Mutating a minibinder against a family 13 carbohydrate-binding module protein

The starting design is an 85-residue minibinder that lays one strand and one helix against its target, a carbohydrate-binding module family 13 protein from Scleroderma citrinum Foug A. Every structure here is computed, and every effect comes from comparing predicted interfaces, with nothing measured.

Target sequence: MSDPCGLKPGYYYITNRYDQCVGACHSKIVVKGEKTRFCVKKIQGPTCLYQITLDNDYIQHNGSLVNAGHINQLWVIEQWGQVYSVKEAGTDLAWTDPGSAGNPVSHDRQLYLSSLNAALPQQQFKFNKV

Starting design: NELRRLAREYGRASPAEKKRIFRRIYELVRRLAREKGLSADPVAENGRFYLNLKSADGSQRVRIAARKAEELAGHFDALLEMAAQ

A model of the two together, with the target as the first chain:
């Protein structure tokens, strides 16, 4: 039986669909120019539930903004062909890049949560196994 | 697994029965967490289930929500093991 979730545990570089790197700046999870190694762990059970960490911090959210911190927030990560969506567990709120392909990477381009739209490229991410 | 059974009963229950069944889920979840040295505060609200698992020093070892009680029940053993580490 194949794993319906698609994402194996391990270390990953994460990018948006345009191969711009996701990383951290002073605990904000942002789209920036250098690779950042995230640890992804799978939580056994009936849904595609994962923990994401960066160094000793959990990837969490504060309000709508995605950040690194001390709260072990769990995420539903689902594969859509070559890309993934990342949702707050129990909701339809997904990681969203506030920029587009034509916008520069920035320490202020912080990921935020908004309602998942399968056609919206700003909610599509790649997990590149390290 | 008693938690999975209670979660299924909750899903099938009338609104009046849901309150009674949730109280049993609440008590069971808190007891199971306490056996691992954790505190738990399960909440059913707005059609969702929330669970925070905290260590004795107050650190939040797990934060999760789900739309069905059965989903949380199905993950619960793994969540306890993660939080207890």
């Amino acid at each position: 039986m194949s794993d319906p979730c698609g994402l194996k545990p391990g270390y990953y570089y994460i990018t948006n669909r345009y191969d711009q790197c996701v990383g951290a700046c002073h605990s904000k999870i942002v789209v920036k120019g250098e690779k950042t190694r995230f640890c992804v762990k799978k939580i056994q059970g009936p849904t595609c539930l994962y923990q994401i960490t960066l160094d000793n911090d959990y990837i969490q959210h504060n309000g709508s903004l995605v950040n690194a911190g001390h709260i072990n927030q769990l995420w539903v990560i689902e594969q859509w062909g070559q890309v993934y969506s990342v949702k707050e567990a129990g909701t339809d709120l997904a990681w969203t890049d506030p920029g587009s392909a034509g916008n520069p990477v920035s320490h202020d381009r912080q990921l935020y949560l908004s309602s998942l739209n399968a056609a919206l490229p700003q909610q599509q991410f790649k997990f590149n196994k390290v | 697994n008693e938690l999975r059974r209670l979660a299924r009963e909750y899903g099938r229950a009338s609104p009046a029965e849901k309150k009674r069944i949730f109280r049993r889920i609440y008590e069971l979840v808190r007891r199971l967490a306490r056996e691992k040295g954790l505190s738990a505060d399960p909440v059913a609200e707005n059609g969702r289930f929330y669970l925070n698992l905290k260590s004795a020093d107050g650190s939040q070892r797990v934060r999760i929500a789900a739309r069905k009680a059965e989903e949380l029940a199905g993950h619960f053993d793994a969540l306890l093991e993660m939080a207890a580490q």

The binder's third strand makes backbone hydrogen bonds from R61 and R63 to target N72, from R63 to target L74, and from A65 to target G90, while its I64 rests on target L49 and L74. Nearby, binder R48 hydrogen-bonds to target G90, and binder R67 forms a salt bridge with target D92. The binder's third helix sets E71, H75 and A78 along the target's Q44 to T47 loop, and L79 and M82 on target I43. All mutations are in the binder, and this design is the first running best.

1. R67F is predicted to be helpful. In the loop after the third strand, the arginine's salt bridge to target D92 gives way to a phenyl ring lying against target G90 and T91. Covering this loop with a nonpolar group may be worth more than a charge pair that competes with water. The variant becomes the running best.

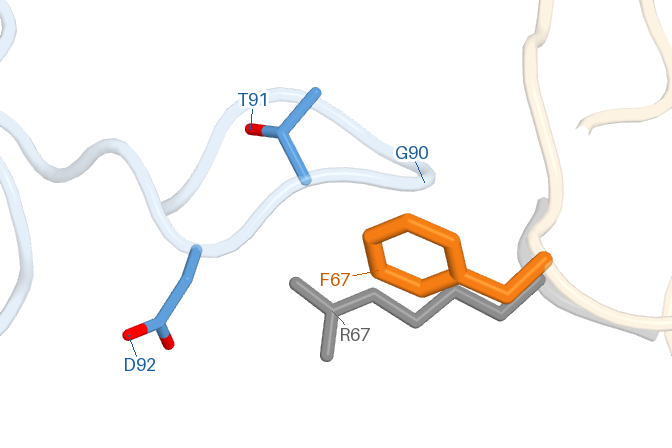
R67F beside target G90, T91 and D92, with the old side chain in gray, the new one in orange and target residues in blue. These views use one predicted model apiece and draw its polar contacts as dashes; only those that persist from model to model count as bonds in the text.

2. A66P/H75D is much less likely to bind, by the model, and is dropped. Binder A66 only grazes target G90, but H75 hydrogen-bonds to target I43, Q44 and T47 and nestles against G45, P46 and L49. The variant has no reliable placement. Proline could distort the strand, and aspartate puts a negative charge near backbone carbonyls, so either may be responsible.

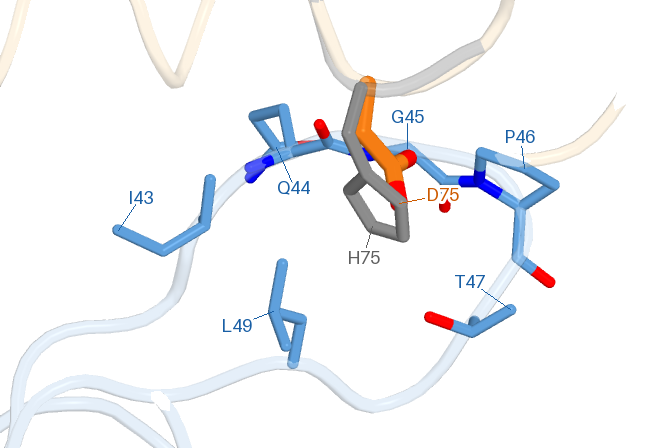
H75D overlaid on the earlier pose, with target I43 through T47 and L49.

3. A65G/H75L is expected to hurt badly, and the running best stands. The model no longer settles on a bound arrangement. Glycine could keep the backbone bond from binder A65 to target G90, but tends to loosen a strand. Leucine cannot supply the histidine's side-chain hydrogen bonds to the target loop. The two effects cannot be separated here.

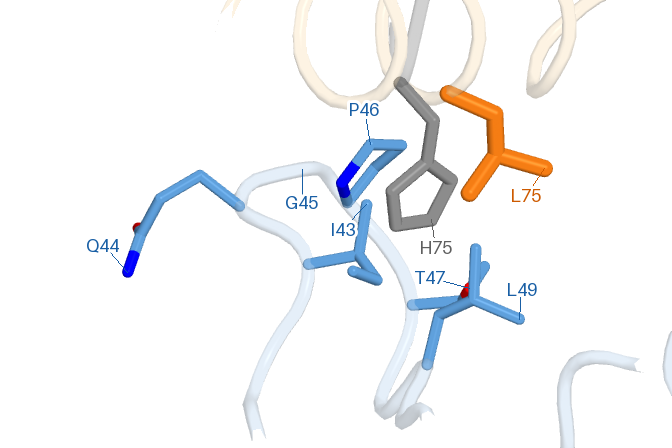
H75L placed on the earlier pose, next to target I43 through T47 and L49.

4. M82Y is predicted to be very harmful and is set aside. The methionine, on the third helix, lies against target I43 and L74, whereas the tyrosine variant cannot be docked with confidence. A flexible nonpolar chain probably fits these branched side chains better than a rigid ring with a polar tip.

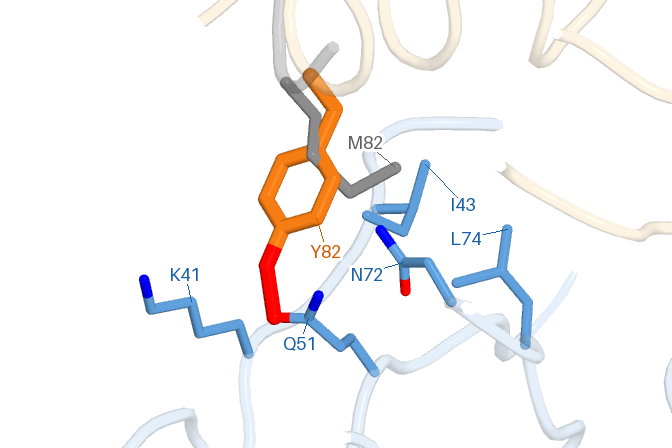
M82Y among target K41, I43, Q51, N72 and L74.

5. With A78L, the model finds binding far less likely, so the alanine stays. Its methyl group sits against target Q44, and with leucine the binder's position becomes uncertain. The helix may run too close to the target here to admit a larger side chain.

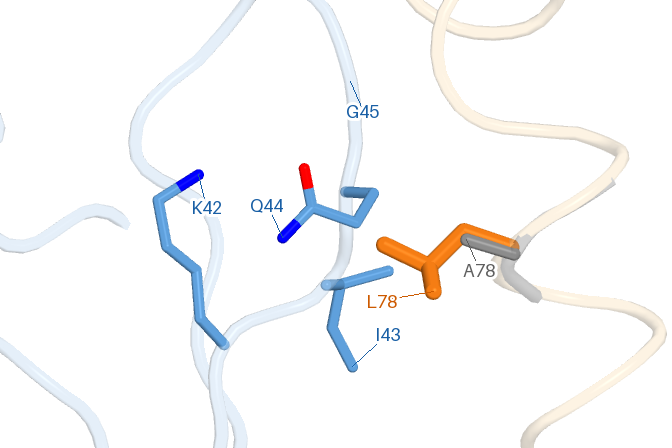
A78L superimposed on the earlier pose, with target K42, I43, Q44 and G45.

6. R48K/F67W is predicted to be harmless, though no better. On the second strand, R48 only brushes target G90 and T91 in the running best, and the lysine gains a hydrogen bond to the G90 backbone. The tryptophan covers the same two target residues as the phenylalanine. The mutations may each be neutral or may cancel, and neither is kept.

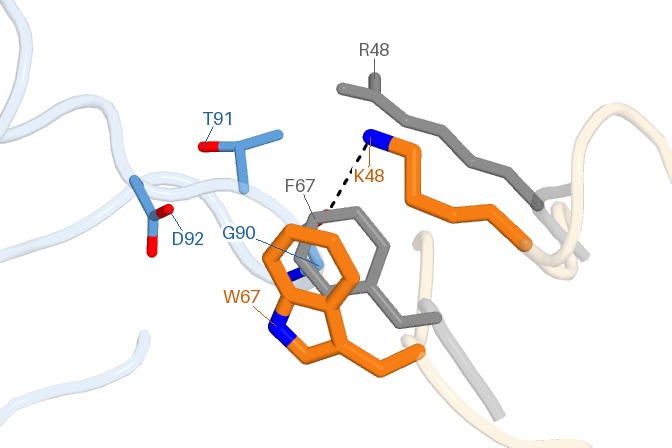
R48K and F67W near target G90, T91 and D92.

7. A66I is expected to hurt and is not carried forward. The alanine's glancing contact with target G90 goes, and the isoleucine finds no consistent partner on the target. Its branching close to the backbone may be awkward at this strand position, but the contacts do little to explain the loss.

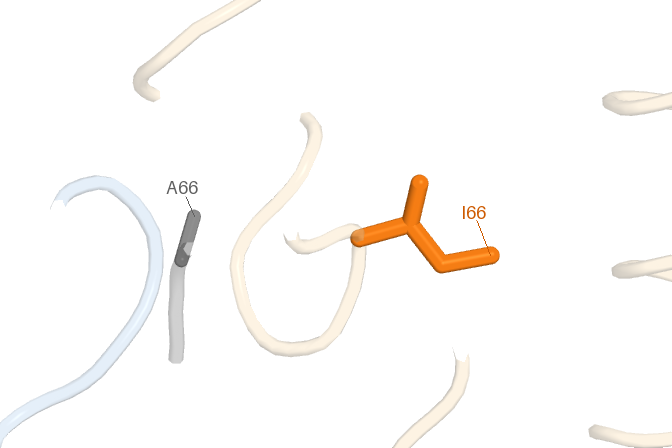
A66I with the old binder laid onto the new pose, and no target residue near enough to draw.

8. R63E/A78S makes binding much less likely, by the model, and is discarded. In the running best, R63 leans on target I71 and pairs its backbone with target N72, while A78 meets target Q44. The variant yields no dependable complex. Reversing the strand residue's charge or adding a hydroxyl at a close helix contact could each be costly.

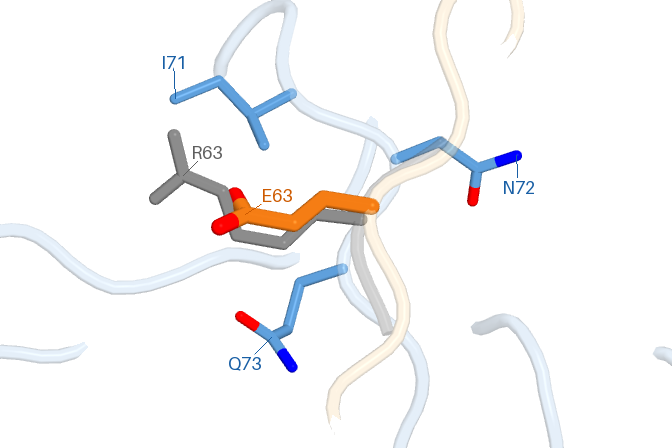
R63E alongside target I71, N72 and Q73.

9. I64E/F67W is predicted to be strongly harmful, leaving the running best unchanged. Binder I64 had covered target L49 and L74, and F67 target G90 and T91, but the new contacts cannot be trusted. Since W67 is tolerated in variant 6, suspicion falls mainly on the glutamate, which would bury a charge against two leucines.

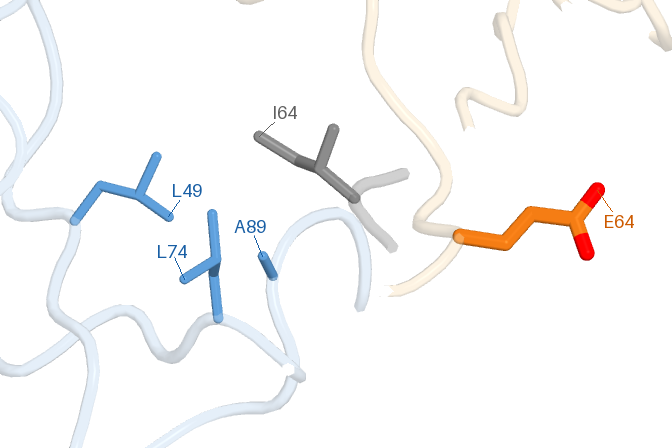
I64E overlaid on the earlier pose, facing target L49, L74 and A89.

10. L79F is expected to hurt a great deal, and the leucine is retained. It touches target I43 from the third helix, and with phenylalanine the model loses its confidence in where the binder sits. Both residues are hydrophobic, which suggests that the trouble is the ring's size or shape.

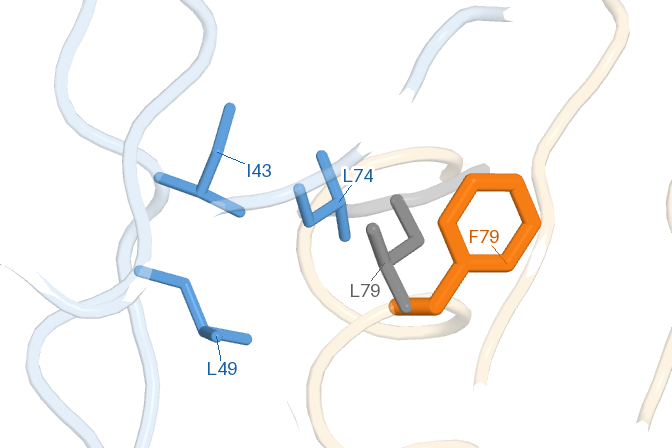
L79F with target I43, L49 and L74.

11. By the model, R63L/H75F is far less likely to bind, and it is passed over. No well-defined interface replaces the contacts of binder R63 with target I71 and N72, or of binder H75 with the loop around target T47. Phenylalanine keeps a flat ring but lacks histidine's hydrogen-bonding nitrogens. That is a plausible cause, although losing the arginine may also matter.

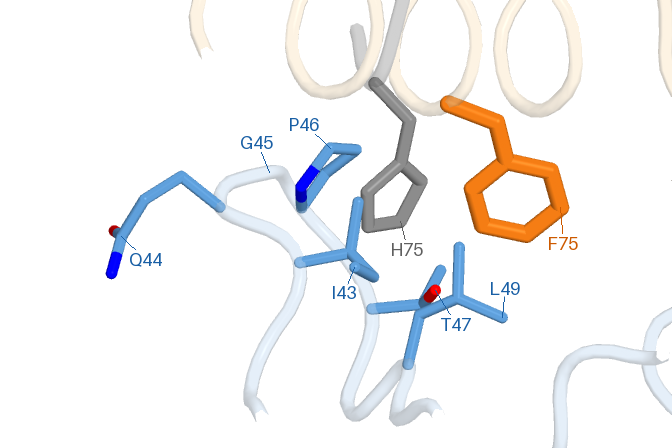
H75F set onto the earlier pose, beside target I43 through T47 and L49.

12. R61N/M82N is predicted to be severely harmful, and neither mutation survives. The binder cannot be placed reliably. Its R61 bonds to target N72 through the backbone, which asparagine could in principle do too. At binder position 82, however, a short polar amide seems a poor substitute for methionine against target I43 and L74. The pair leaves the blame unresolved.

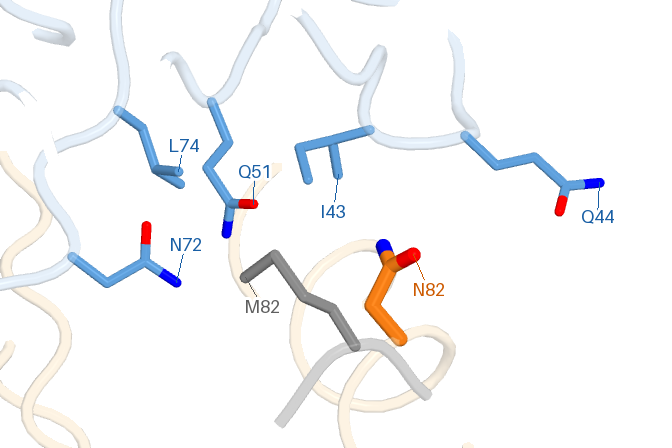
M82N near target I43, Q44, Q51, N72 and L74.

13. A66F/F67Y is expected to help greatly and becomes the running best. Where A66 skimmed target G90, F66 reaches target L49, and Y67 keeps the contact with target G90 and T91. Binder R48 also regains its hydrogen bond to target G90, and binder I64 now touches target A89. Added hydrophobic cover on L49 is a likely contributor, though neither mutation is tested alone.

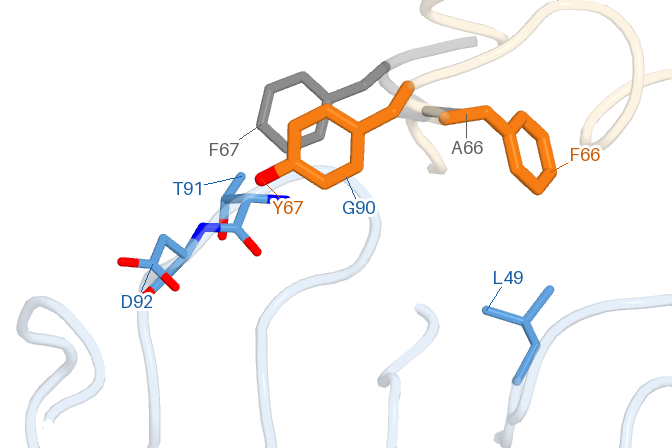
A66F and F67Y with target L49, G90, T91 and D92.

14. A78H/M82F is predicted to be very harmful and is left behind. In the running best, A78 touches target I43 and Q44, and the histidine keeps only Q44. F82 stays on target I43 but exchanges target L74 for the more polar K41 and Q51. The bulkier pair appears to spoil the helix's fit, in line with the single mutations at these positions.

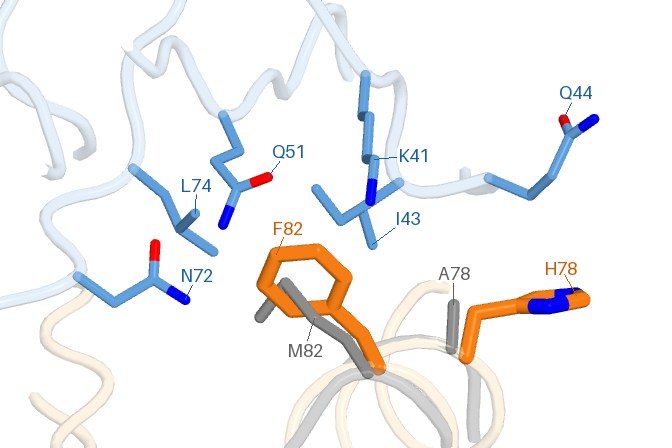
A78H and M82F among target K41, I43, Q44, Q51, N72 and L74.

15. E71H leaves the design much less likely to bind, by the model, so the glutamate remains. Both side chains rest on target T47, and the visible losses lie along the binder's strand: Q60 no longer hydrogen-bonds to target Y58, and R61 and V62 lose their contacts with target N72. The helix mutation may shift the whole binder enough to loosen that end of the strand.

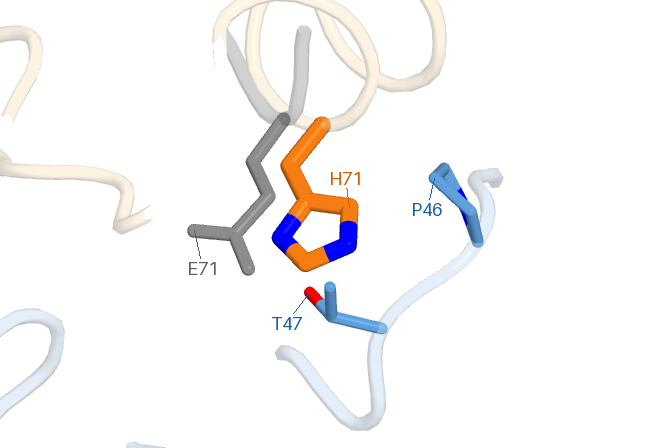
E71H next to target P46 and T47.

16. I64V/Y67L is predicted to be helpful, and both mutations enter the running best. Valine holds on to target L49 and L74 but gives up A89, while leucine keeps target G90 and gives up T91. Smaller nonpolar side chains might let the strand seat more comfortably, but these contacts neither explain the gain nor show which mutation provides it.

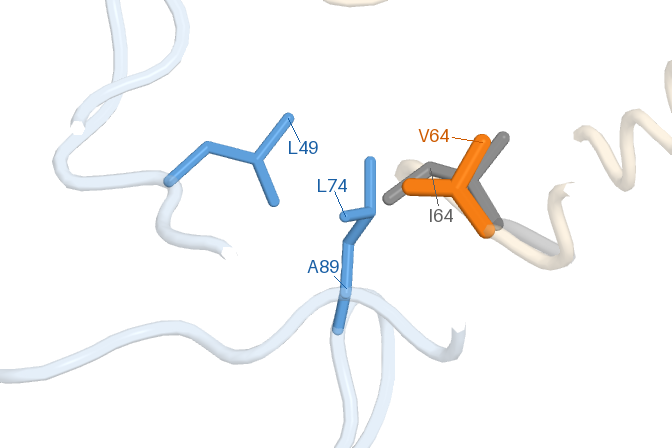
I64V facing target L49, L74 and A89.

17. V64I/H75L is expected to hurt severely and is not adopted. Binder V64 had lain on target L49 and L74, with H75 bonded into the neighbouring target loop, and now no convincing complex emerges. Isoleucine at position 64 is present in earlier running bests, so the loss of the histidine is the likelier cause.

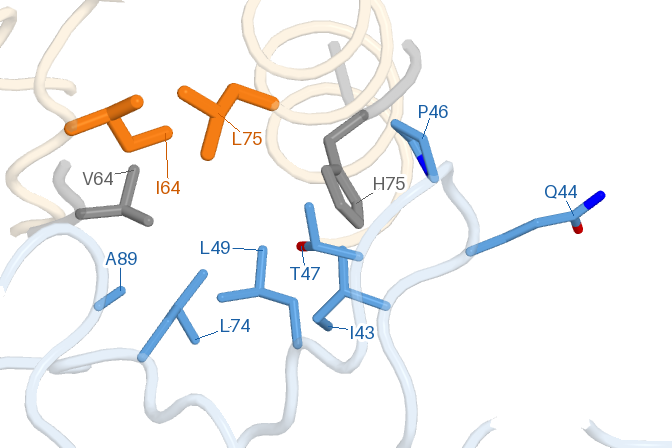
V64I and H75L overlaid on the earlier pose, with target I43, Q44, P46, T47, L49, L74 and A89.

18. E71Y is predicted to be harmful, and the running best holds. Tyrosine touches target T47 as glutamate does, yet binder V62 leaves target L74, and binder R63 loses hydrogen bonds to target H61 and Q73. As with histidine, a ring at this helix position seems to disturb the strand from a distance.

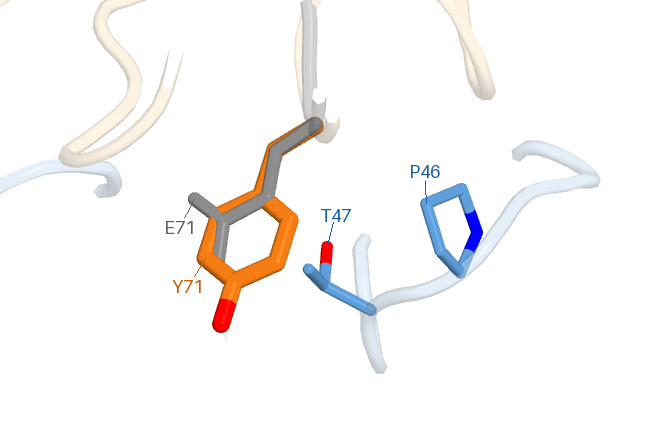
E71Y beside target P46 and T47.

The best design overall is variant 16, which carries I64V/A66F/R67L relative to the start. The model is confident of its interface and finds it far more likely to bind than the starting design.

Final design: NELRRLAREYGRASPAEKKRIFRRIYELVRRLAREKGLSADPVAENGRFYLNLKSADGSQRVRVAFLKAEELAGHFDALLEMAAQ

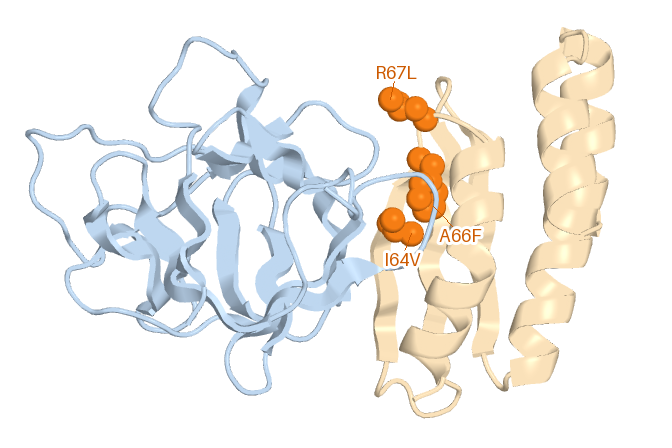
The whole final complex, with the target in pale blue, the binder in pale orange and the I64V/A66F/R67L side chains as orange spheres.

For this target, the predictions favor a strand held by backbone hydrogen bonds, from binder positions 61 and 63 to target N72 and L74 and from position 65 to target G90. Polar side chains support it: binder Q60 bonds to target Y58, R61 to target H70, R63 to target H61 and Q73, and R48 to target G90. Binder position 64 suits valine or isoleucine over target L49 and L74, and the best designs add F66 on L49. At binder position 67, a leucine or aromatic residue against target G90 is preferred to the original arginine and its salt bridge.

On the binder's helix, the predictions favor the original residues: glutamate at 71, a small alanine at 78, and leucine at 79 and flexible methionine at 82 against target I43. H75 appears central, both packing against the target's Q44 to T47 loop and hydrogen-bonding to it. Every variant without it is predicted to be far worse, although each carries a second mutation.

The clearest things to avoid are rings at binder positions 71, 79 and 82, added bulk at 78 and isoleucine at 66. With less certainty, the paired mutations also argue against a charge at 64, a short polar residue at 82, glycine or proline in the strand, and replacing R63.